# Reading a minibinder's interface with an S4 domain, mutation by mutation

A tyrosine sits on a loop of the S4 domain protein from Anaerococcus, offering an aromatic ring at a site rich in arginine and lysine. This protein is the target, and the binder is a helical minibinder of 84 residues. Every structure and every change in binding described here is a prediction, not a measurement.

Target sequence: MRLDNLVSEFVNLSRSKAQTLIKRRLIKVNYQIIDNPSKIVEENSLISIRREGRFIFDKVIGKSKKDNYHIEYRKYK

Starting binder: QNFSYFDELEALMKDGKYDLNGLRELAYQLAHEYGEKTAKKVIKKGIKVLKKKIKKGASPDDAVEAANDYVLDFLFDNEPPSAQ

Folding the sequences together gives this model.
């Protein structure tokens, strides 16, 4: 799953705005800064978003007709 | 018992001027992942941020947001010991 799609889903932003957050180094994947919007993120990865919190990408479960992906994820507490 | 060391947070919640449910959840998260000593220190600093904003004329909501942002910045900048 591309990182920009995950960030867009987690914070309810356009994909373009999610790419901006990633390029600004506001995202960590498994506690490492990732500034590549096209980075492929594996299931069960921890995604940290500065000032938004942390999320676990559990799995892809389907795709809607509007190019949206259905994913299972949890906001890490 | 764990919540007794957040006395300042609890006092502000009783005040009723501030929506501190988010900060309380962050306090539990800090205690779980970083330990009680670190959680107390970080939350105390977050409360200082809140009080500073109020003193400078910020609304209660803006002051709470600043406190939450301080704690969220700590969580982003600091890997918990259990993850190393």
């Amino acid at each position: 799953m591309r990182l920009d799609n995950l960030v867009s889903e987690f914070v309810n932003l356009s994909r373009s705005k999610a790419q901006t957050l990633i390029k600004r180094r506001l995202i960590k994947v498994n506690y490492q800064i990732i500034d590549n919007p096209s980075k492929i993120v594996e299931e069960n990865s921890l995604i940290s978003i500065r000032r938004e919190g942390r999320f676990i990408f559990d799995k892809v479960i389907g795709k809607s007709k509007k190019d949206n992906y259905h994913i299972e994820y949890r906001k890490y507490k | 018992q764990n919540f007794s060391y957040f006395d300042e947070l609890e006092a502000l919640m009783k005040d009723g001027k501030y929506d501190l449910n988010g900060l309380r959840e962050l306090a539990y998260q800090l205690a779980h992942e970083y330990g009680e000593k670190t959680a107390k220190k970080v939350i105390k600093k977050g409360i200082k941020v809140l009080k500073k904003k109020i003193k400078k004329g910020a609304s209660p909501d803006d002051a709470v947001e600043a406190a939450n942002d301080y704690v969220l910045d700590f969580l982003f900048d600091n890997e918990p010991p259990s993850a190393q």

On the binder's fourth helix, Phe76 lies against the target's Leu26, Ile27, Lys28, Ile33, Ser48, Ile49 and Arg50. From the same helix, Asp69, Leu72, Asp73 and Asp77 gather around the target's Arg50 and Arg51. The binder's second helix reaches target Arg54 and Lys77, and its tail loop rests on the tyrosine, Tyr31.

All mutations are in the binder. Each candidate is compared with the parent, meaning the best design so far.

## Isoleucine in place of Glu33

What does isoleucine in place of Glu33 do on the second helix? The candidate ranks worse. The parent's glutamate forms a salt bridge with target Arg54, which a hydrocarbon side chain cannot supply. That loss is the likely cause, though the candidate has no reliable modelled placement to inspect.

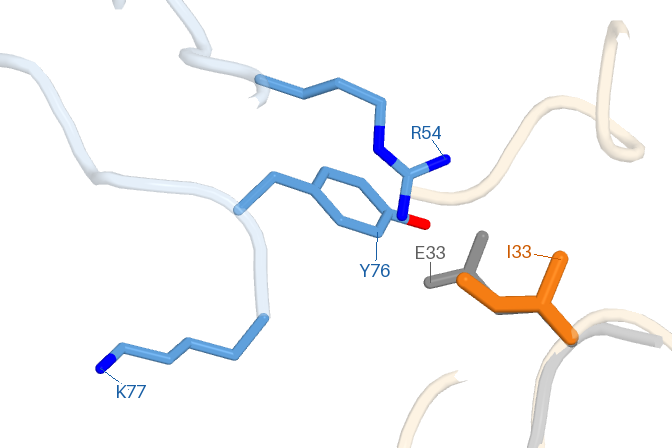
Isoleucine in place of Glu33, laid onto the parent's pose near target Arg54, Tyr76 and Lys77, with the old side chain gray, the new one orange and target residues blue. The close-ups each come from a single predicted structure, whose polar contacts are dashed; the text goes by what most predictions agree on, which may be fewer bonds.

## Aspartate in place of Leu72, tryptophan in place of Phe76

How does the fourth helix take aspartate in place of Leu72 and tryptophan in place of Phe76? Predicted binding is weaker, and the docking becomes uncertain. In the parent, the leucine leans on target Arg51 and the phenylalanine nestles between target Leu26, Lys28 and their neighbours. One mutation trades a nonpolar surface for charge and the other enlarges a ring, so either could disturb the packing.

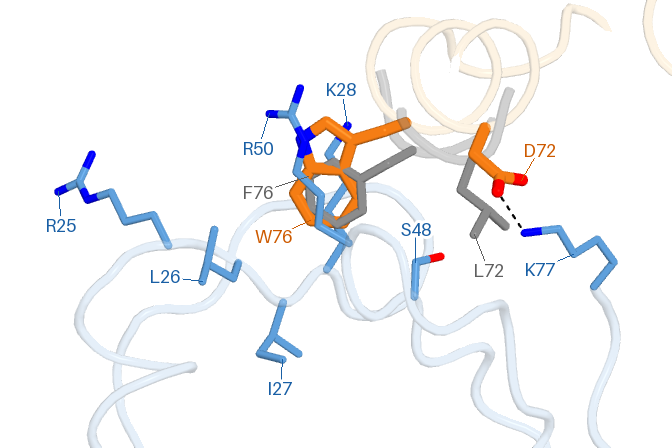
Tryptophan in place of Phe76 and aspartate in place of Leu72, with target residues including Leu26, Lys28 and Arg50.

## Tryptophan in place of Phe76

And what of tryptophan in place of Phe76 alone? It also underperforms in silico, with no trustworthy arrangement on the target. Besides its packing, the phenylalanine makes a backbone hydrogen bond to target Lys28. Tryptophan remains aromatic, but its fused rings may be too bulky to fit while the backbone stays in position.

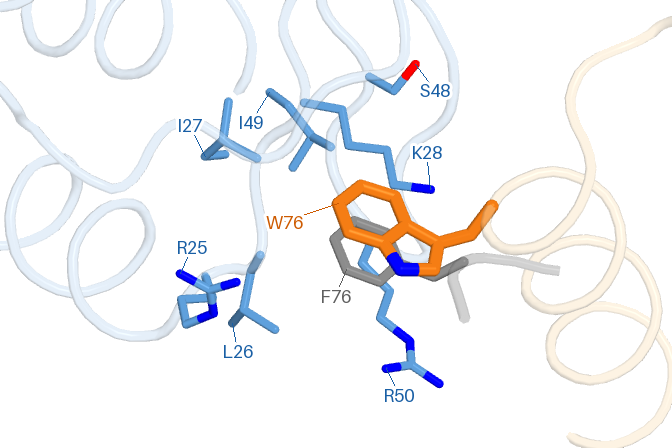
Tryptophan in place of Phe76, beside target Arg25 to Lys28 and Ser48 to Arg50.

## Glutamine in place of Asp69, arginine in place of Phe76

What follows from glutamine in place of Asp69 and arginine in place of Phe76, both on the fourth helix? The result is a large predicted loss, and the complex cannot be modelled with confidence. Glutamine lacks the charge for aspartate's salt bridge to target Arg51, while arginine brings positive charge toward target Lys28 and Arg50. Both plausibly suit this basic surface poorly, but their shares cannot be separated here.

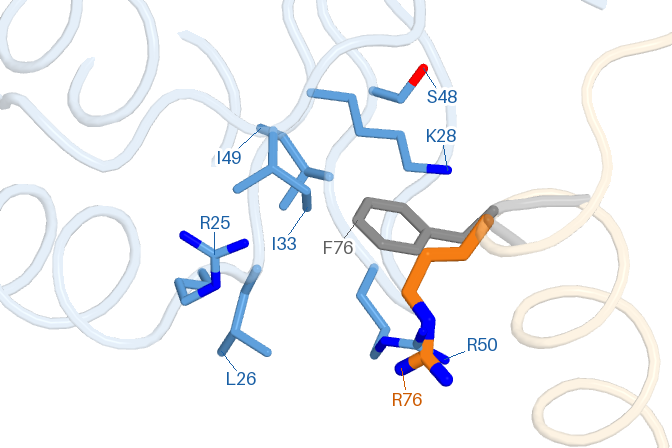
Arginine in place of Phe76, overlaid on the parent's pose among target residues including Leu26, Lys28, Ile33 and Arg50.

## Proline in place of Glu79

How does proline in place of Glu79 fare in the tail loop? It ranks better, and this candidate becomes the parent. Both residues lie against target Tyr31, so no new partner accounts for the difference. Proline's ring often sits well on aromatic faces, and its restricted backbone may help hold the tail in position.

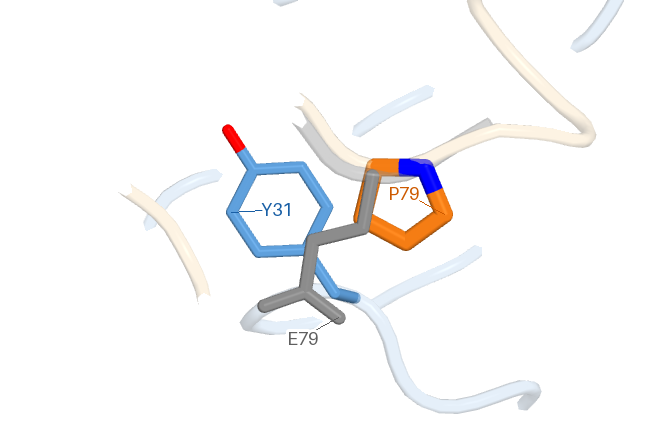
Proline in place of Glu79, next to target Tyr31.

## Leucine in place of Ala31, methionine in place of Leu75

What comes of leucine in place of Ala31 on the second helix, with methionine in place of Leu75 on the fourth? Predicted binding is much stronger, and both mutations are carried forward. Binder position 31 has no lasting contact with the target before or after. Met75 only grazes target Arg54, where the leucine had no regular partner, and the binder's Gln29 gains a hydrogen bond to that arginine. Such modest contacts hardly explain so large a change. Altered packing within the binder may position its helices better, but neither mutation can be credited alone.

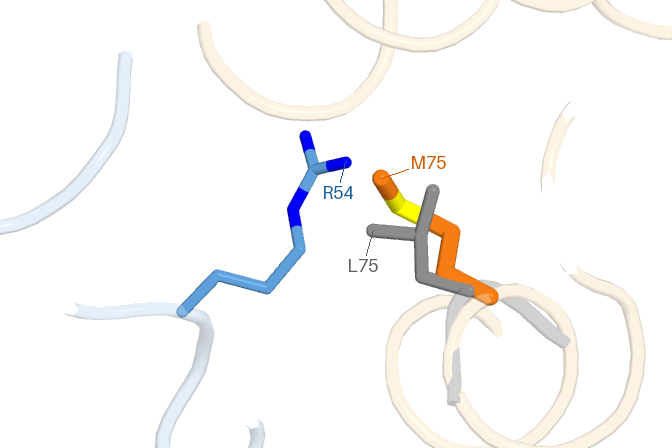
Methionine in place of Leu75, near target Arg54.

## Lysine in place of Ser4, glutamate in place of Pro79

Where does a candidate land with lysine in place of Ser4 on the first helix and glutamate in place of Pro79 in the tail? It ranks worse than the parent. Position 4 makes no persistent target contact either way. The restored glutamate still meets target Tyr31, and binder Glu33 picks up packing against target Tyr76. The earlier predicted gain from proline points to its removal as the cause, although the lysine may contribute.

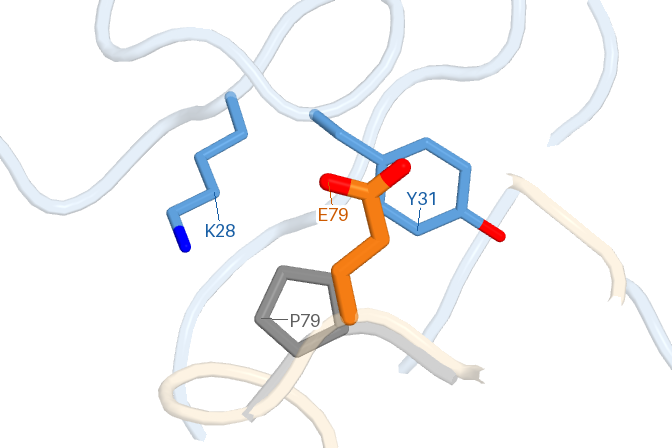
Glutamate in place of Pro79, with target Lys28 and Tyr31.

## Asparagine in place of Asp69

What happens with asparagine in place of Asp69 on the fourth helix? Predicted binding is essentially unchanged, and the parent stays. Asparagine, similar in shape but neutral, keeps the packing against target Arg51 and gives up the salt bridge. This particular charge seems dispensable, perhaps because binder Asp73 also pairs with that arginine.

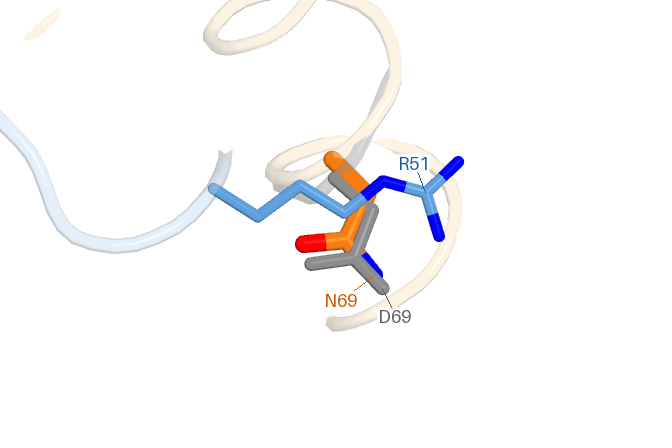
Asparagine in place of Asp69, beside target Arg51.

## Tryptophan in place of Pro79, glutamine in place of Ala83

How does the tail respond to tryptophan in place of Pro79 and glutamine in place of Ala83? The candidate underperforms badly in silico. Tryptophan keeps target Tyr31 and spreads onto target Lys28, Leu46, Ser48 and Arg54, while binder Asp73 adds packing against target Arg50. However, position 83 lets go of the tyrosine, and binder Gln29 loses its hydrogen bond to target Arg54. The wider contact apparently does not repay what is given up, which may include proline's stiffness.

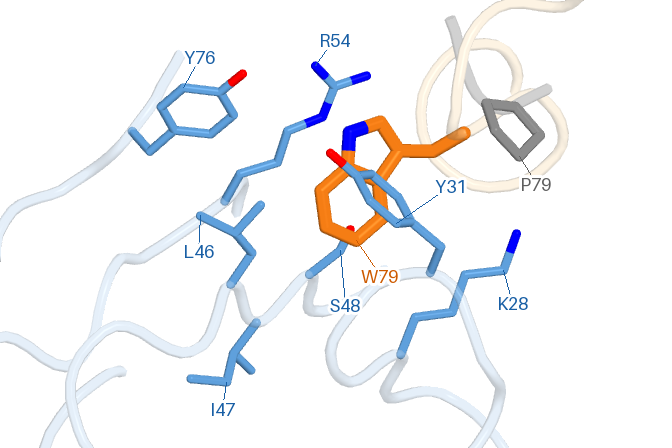
Tryptophan in place of Pro79, among target residues including Lys28, Tyr31, Leu46, Ser48 and Arg54.

## Tyrosine in place of Phe76

What is the effect of tyrosine in place of Phe76, which adds a hydroxyl to the fourth helix's ring? It brings a large predicted loss. Tyrosine hydrogen-bonds to the backbone of target Arg25, Leu26 and Ile27 and retains the backbone bond to Lys28, but it no longer packs against target Ile27 or Ile33. The hydroxyl probably draws the ring off these nonpolar residues. Burying a polar group also means stripping away its water, a cost that new hydrogen bonds may not cover.

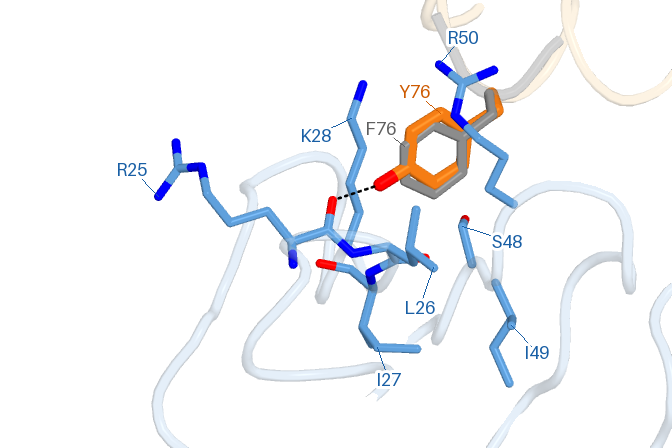
Tyrosine in place of Phe76, with target Arg25 to Lys28 and Ser48 to Arg50.

## Alanine in place of Asp73, tryptophan in place of Phe76

How do alanine in place of Asp73 and tryptophan in place of Phe76 work out, a helical turn apart? The pair ranks far worse, and no dependable binding geometry emerges. Alanine cannot replace the aspartate's salt bridges to target Arg50 and Arg51. Tryptophan alone underperforms on an earlier parent, so the missing charge plausibly compounds a poor fit.

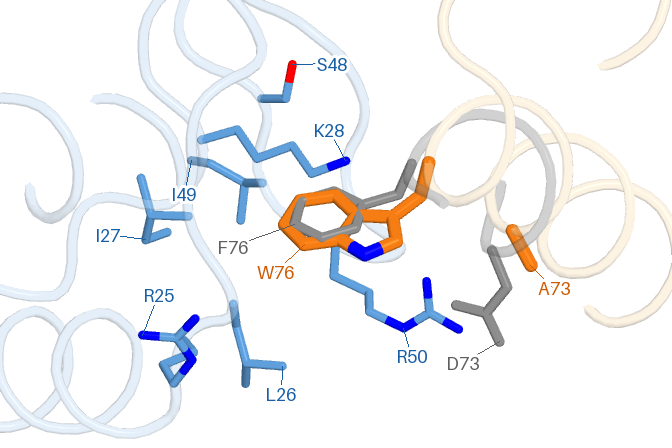
Tryptophan in place of Phe76 and alanine in place of Asp73, near target residues including Leu26, Lys28 and Arg50.

## Glutamate in place of Asp77

What does glutamate in place of Asp77 do near the end of the fourth helix? Predicted binding is much weaker. Both acids form a salt bridge with target Arg50, so the contacts leave the result unexplained. Glutamate's extra length and flexibility may make the same pairing more costly to hold.

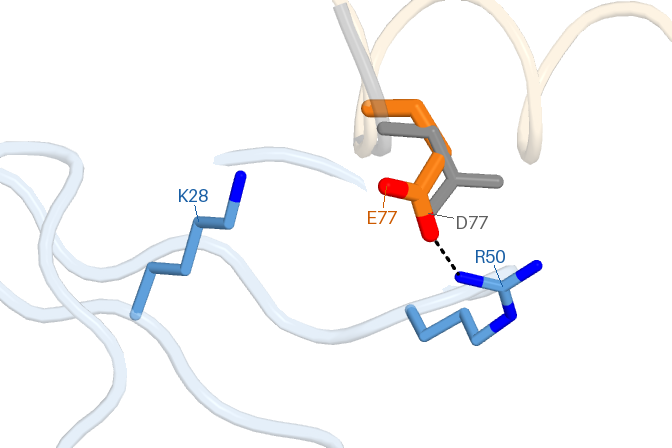
Glutamate in place of Asp77, beside target Lys28 and Arg50.

## Isoleucine in place of Asp77, aspartate in place of Pro80

What about isoleucine in place of Asp77 on that helix, with aspartate in place of Pro80 in the tail? The predicted loss is large, and the binder's position is left unresolved. Isoleucine cannot form the parent's salt bridge with target Arg50, and aspartate lacks the proline ring that rests on target Tyr31. Either change could be responsible.

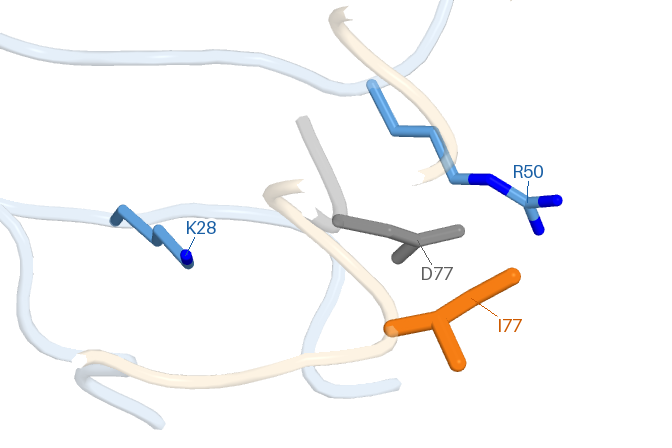
Isoleucine in place of Asp77, with target Lys28 and Arg50.

## Alanine in place of Lys14, glutamate in place of Lys40

How does a candidate fare with alanine in place of Lys14 on the first helix and glutamate in place of Lys40 on the third? It outperforms the parent in silico, and both mutations are kept. Neither position consistently touches the target before or after, so direct contacts offer no explanation. Together the mutations make the binder more negative, which may suit a positively charged target. They could also stabilize the binder's own fold.

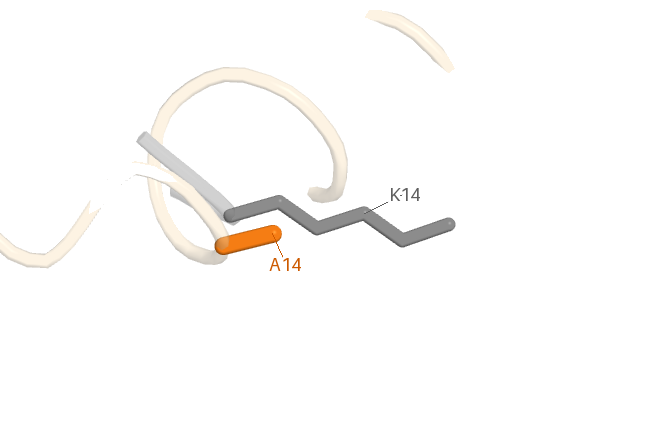
Alanine in place of Lys14, with no target residue near enough to draw.

## Glutamate in place of Asp73, glycine in place of Ala83

What results from glutamate in place of Asp73 on the fourth helix and glycine in place of Ala83 in the tail? This candidate ranks far worse. Glutamate keeps the salt bridges to target Arg50 and Arg51, but exchanges packing on Arg51 for a hydrogen bond to its backbone. Glycine loses touch with target Tyr31.

The binder also shifts. Its Gly22 and Glu25 now engage target Arg54, and Glu25 hydrogen-bonds to target Tyr76. Its Gln29 and Glu33 release that arginine, and Gln29 leaves target Lys77. The longer acid or the looser tail may be steering it into a less favorable fit.

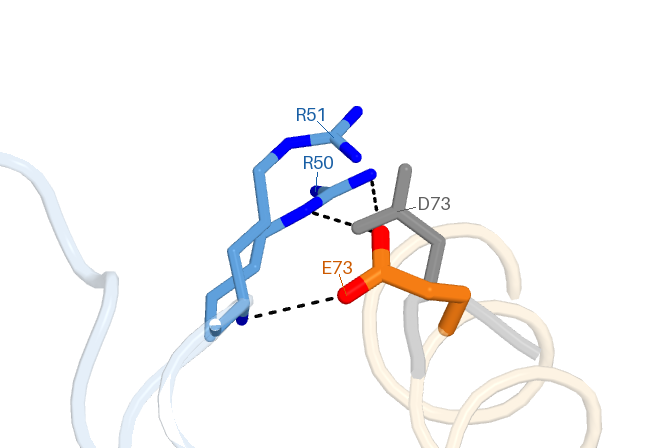
Glutamate in place of Asp73, next to target Arg50 and Arg51.

## Tyrosine in place of Phe76, leucine in place of Pro80

How does tyrosine in place of Phe76 behave alongside leucine in place of Pro80 in the tail? Predicted binding is far weaker, with no convincing placement on the target. Tyrosine alone already gives a large predicted loss. Leucine does not rescue it, and the separate cost of taking proline away from target Tyr31 remains unknown.

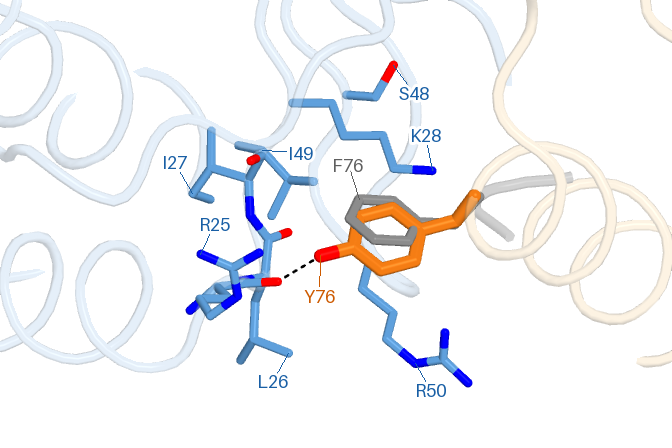
Tyrosine in place of Phe76, near target residues including Leu26, Ile27, Lys28 and Arg50.

## Tryptophan in place of Glu25, leucine in place of Pro79

What do tryptophan in place of Glu25 on the second helix and leucine in place of Pro79 in the tail produce? They give a steep predicted loss and a model too uncertain to read contacts from. In the parent, the glutamate just brushes target Lys77 and the proline sits on target Tyr31. Lost negative charge, added bulk and a more flexible tail are all possible causes.

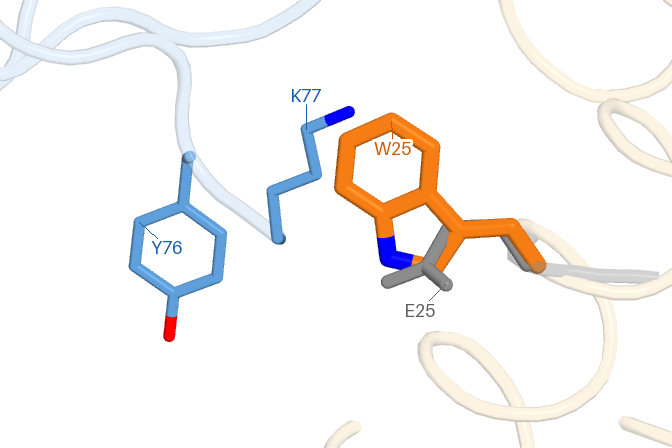
Tryptophan in place of Glu25, laid onto the parent's pose near target Tyr76 and Lys77.

## The resulting design and what the target asks of a binder

The best design overall carries alanine in place of Lys14, leucine in place of Ala31, glutamate in place of Lys40, methionine in place of Leu75 and proline in place of Glu79. It ranks far better than the start, and its interface is modelled with confidence.

Final binder: QNFSYFDELEALMADGKYDLNGLRELAYQLLHEYGEKTAEKVIKKGIKVLKKKIKKGASPDDAVEAANDYVLDFMFDNPPPSAQ

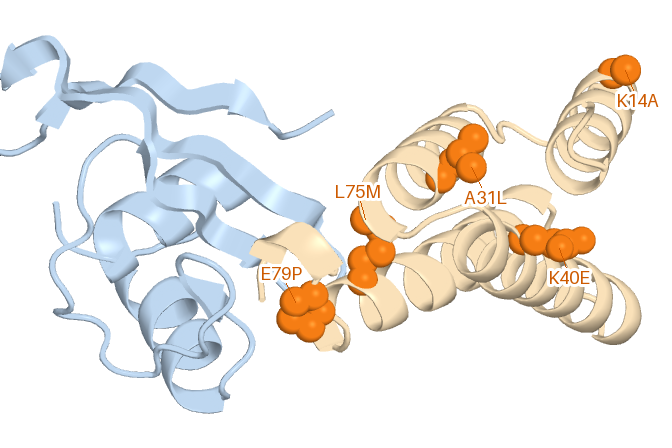
The whole final complex, with the target pale blue, the binder pale orange and side chains that differ from the start as orange spheres.

The predictions favor phenylalanine at binder position 76, seated among target Leu26, Ile27, Lys28, Ile33 and Ser48 to Arg50. Even tyrosine and tryptophan rank worse there. Nearby, they favor short acids facing target Arg50 and Arg51: clearly Asp77, and probably Asp73, which changes only alongside other mutations. Position 69 tolerates neutral asparagine. On the second helix, the favored design holds target Arg54 through a salt bridge from Glu33 and a hydrogen bond from Gln29.

Against target Tyr31, the predictions prefer a compact, stiff tail of Pro79, Pro80 and Ala83, with the most direct evidence for Pro79. They also reward two pairs with little or no target contact, the binder's Leu31 with Met75 and Ala14 with Glu40. They argue against enlarging the central ring or making it polar, lengthening or removing the acids beside it, and loading the tail with bulky side chains, even when the model shows new contacts.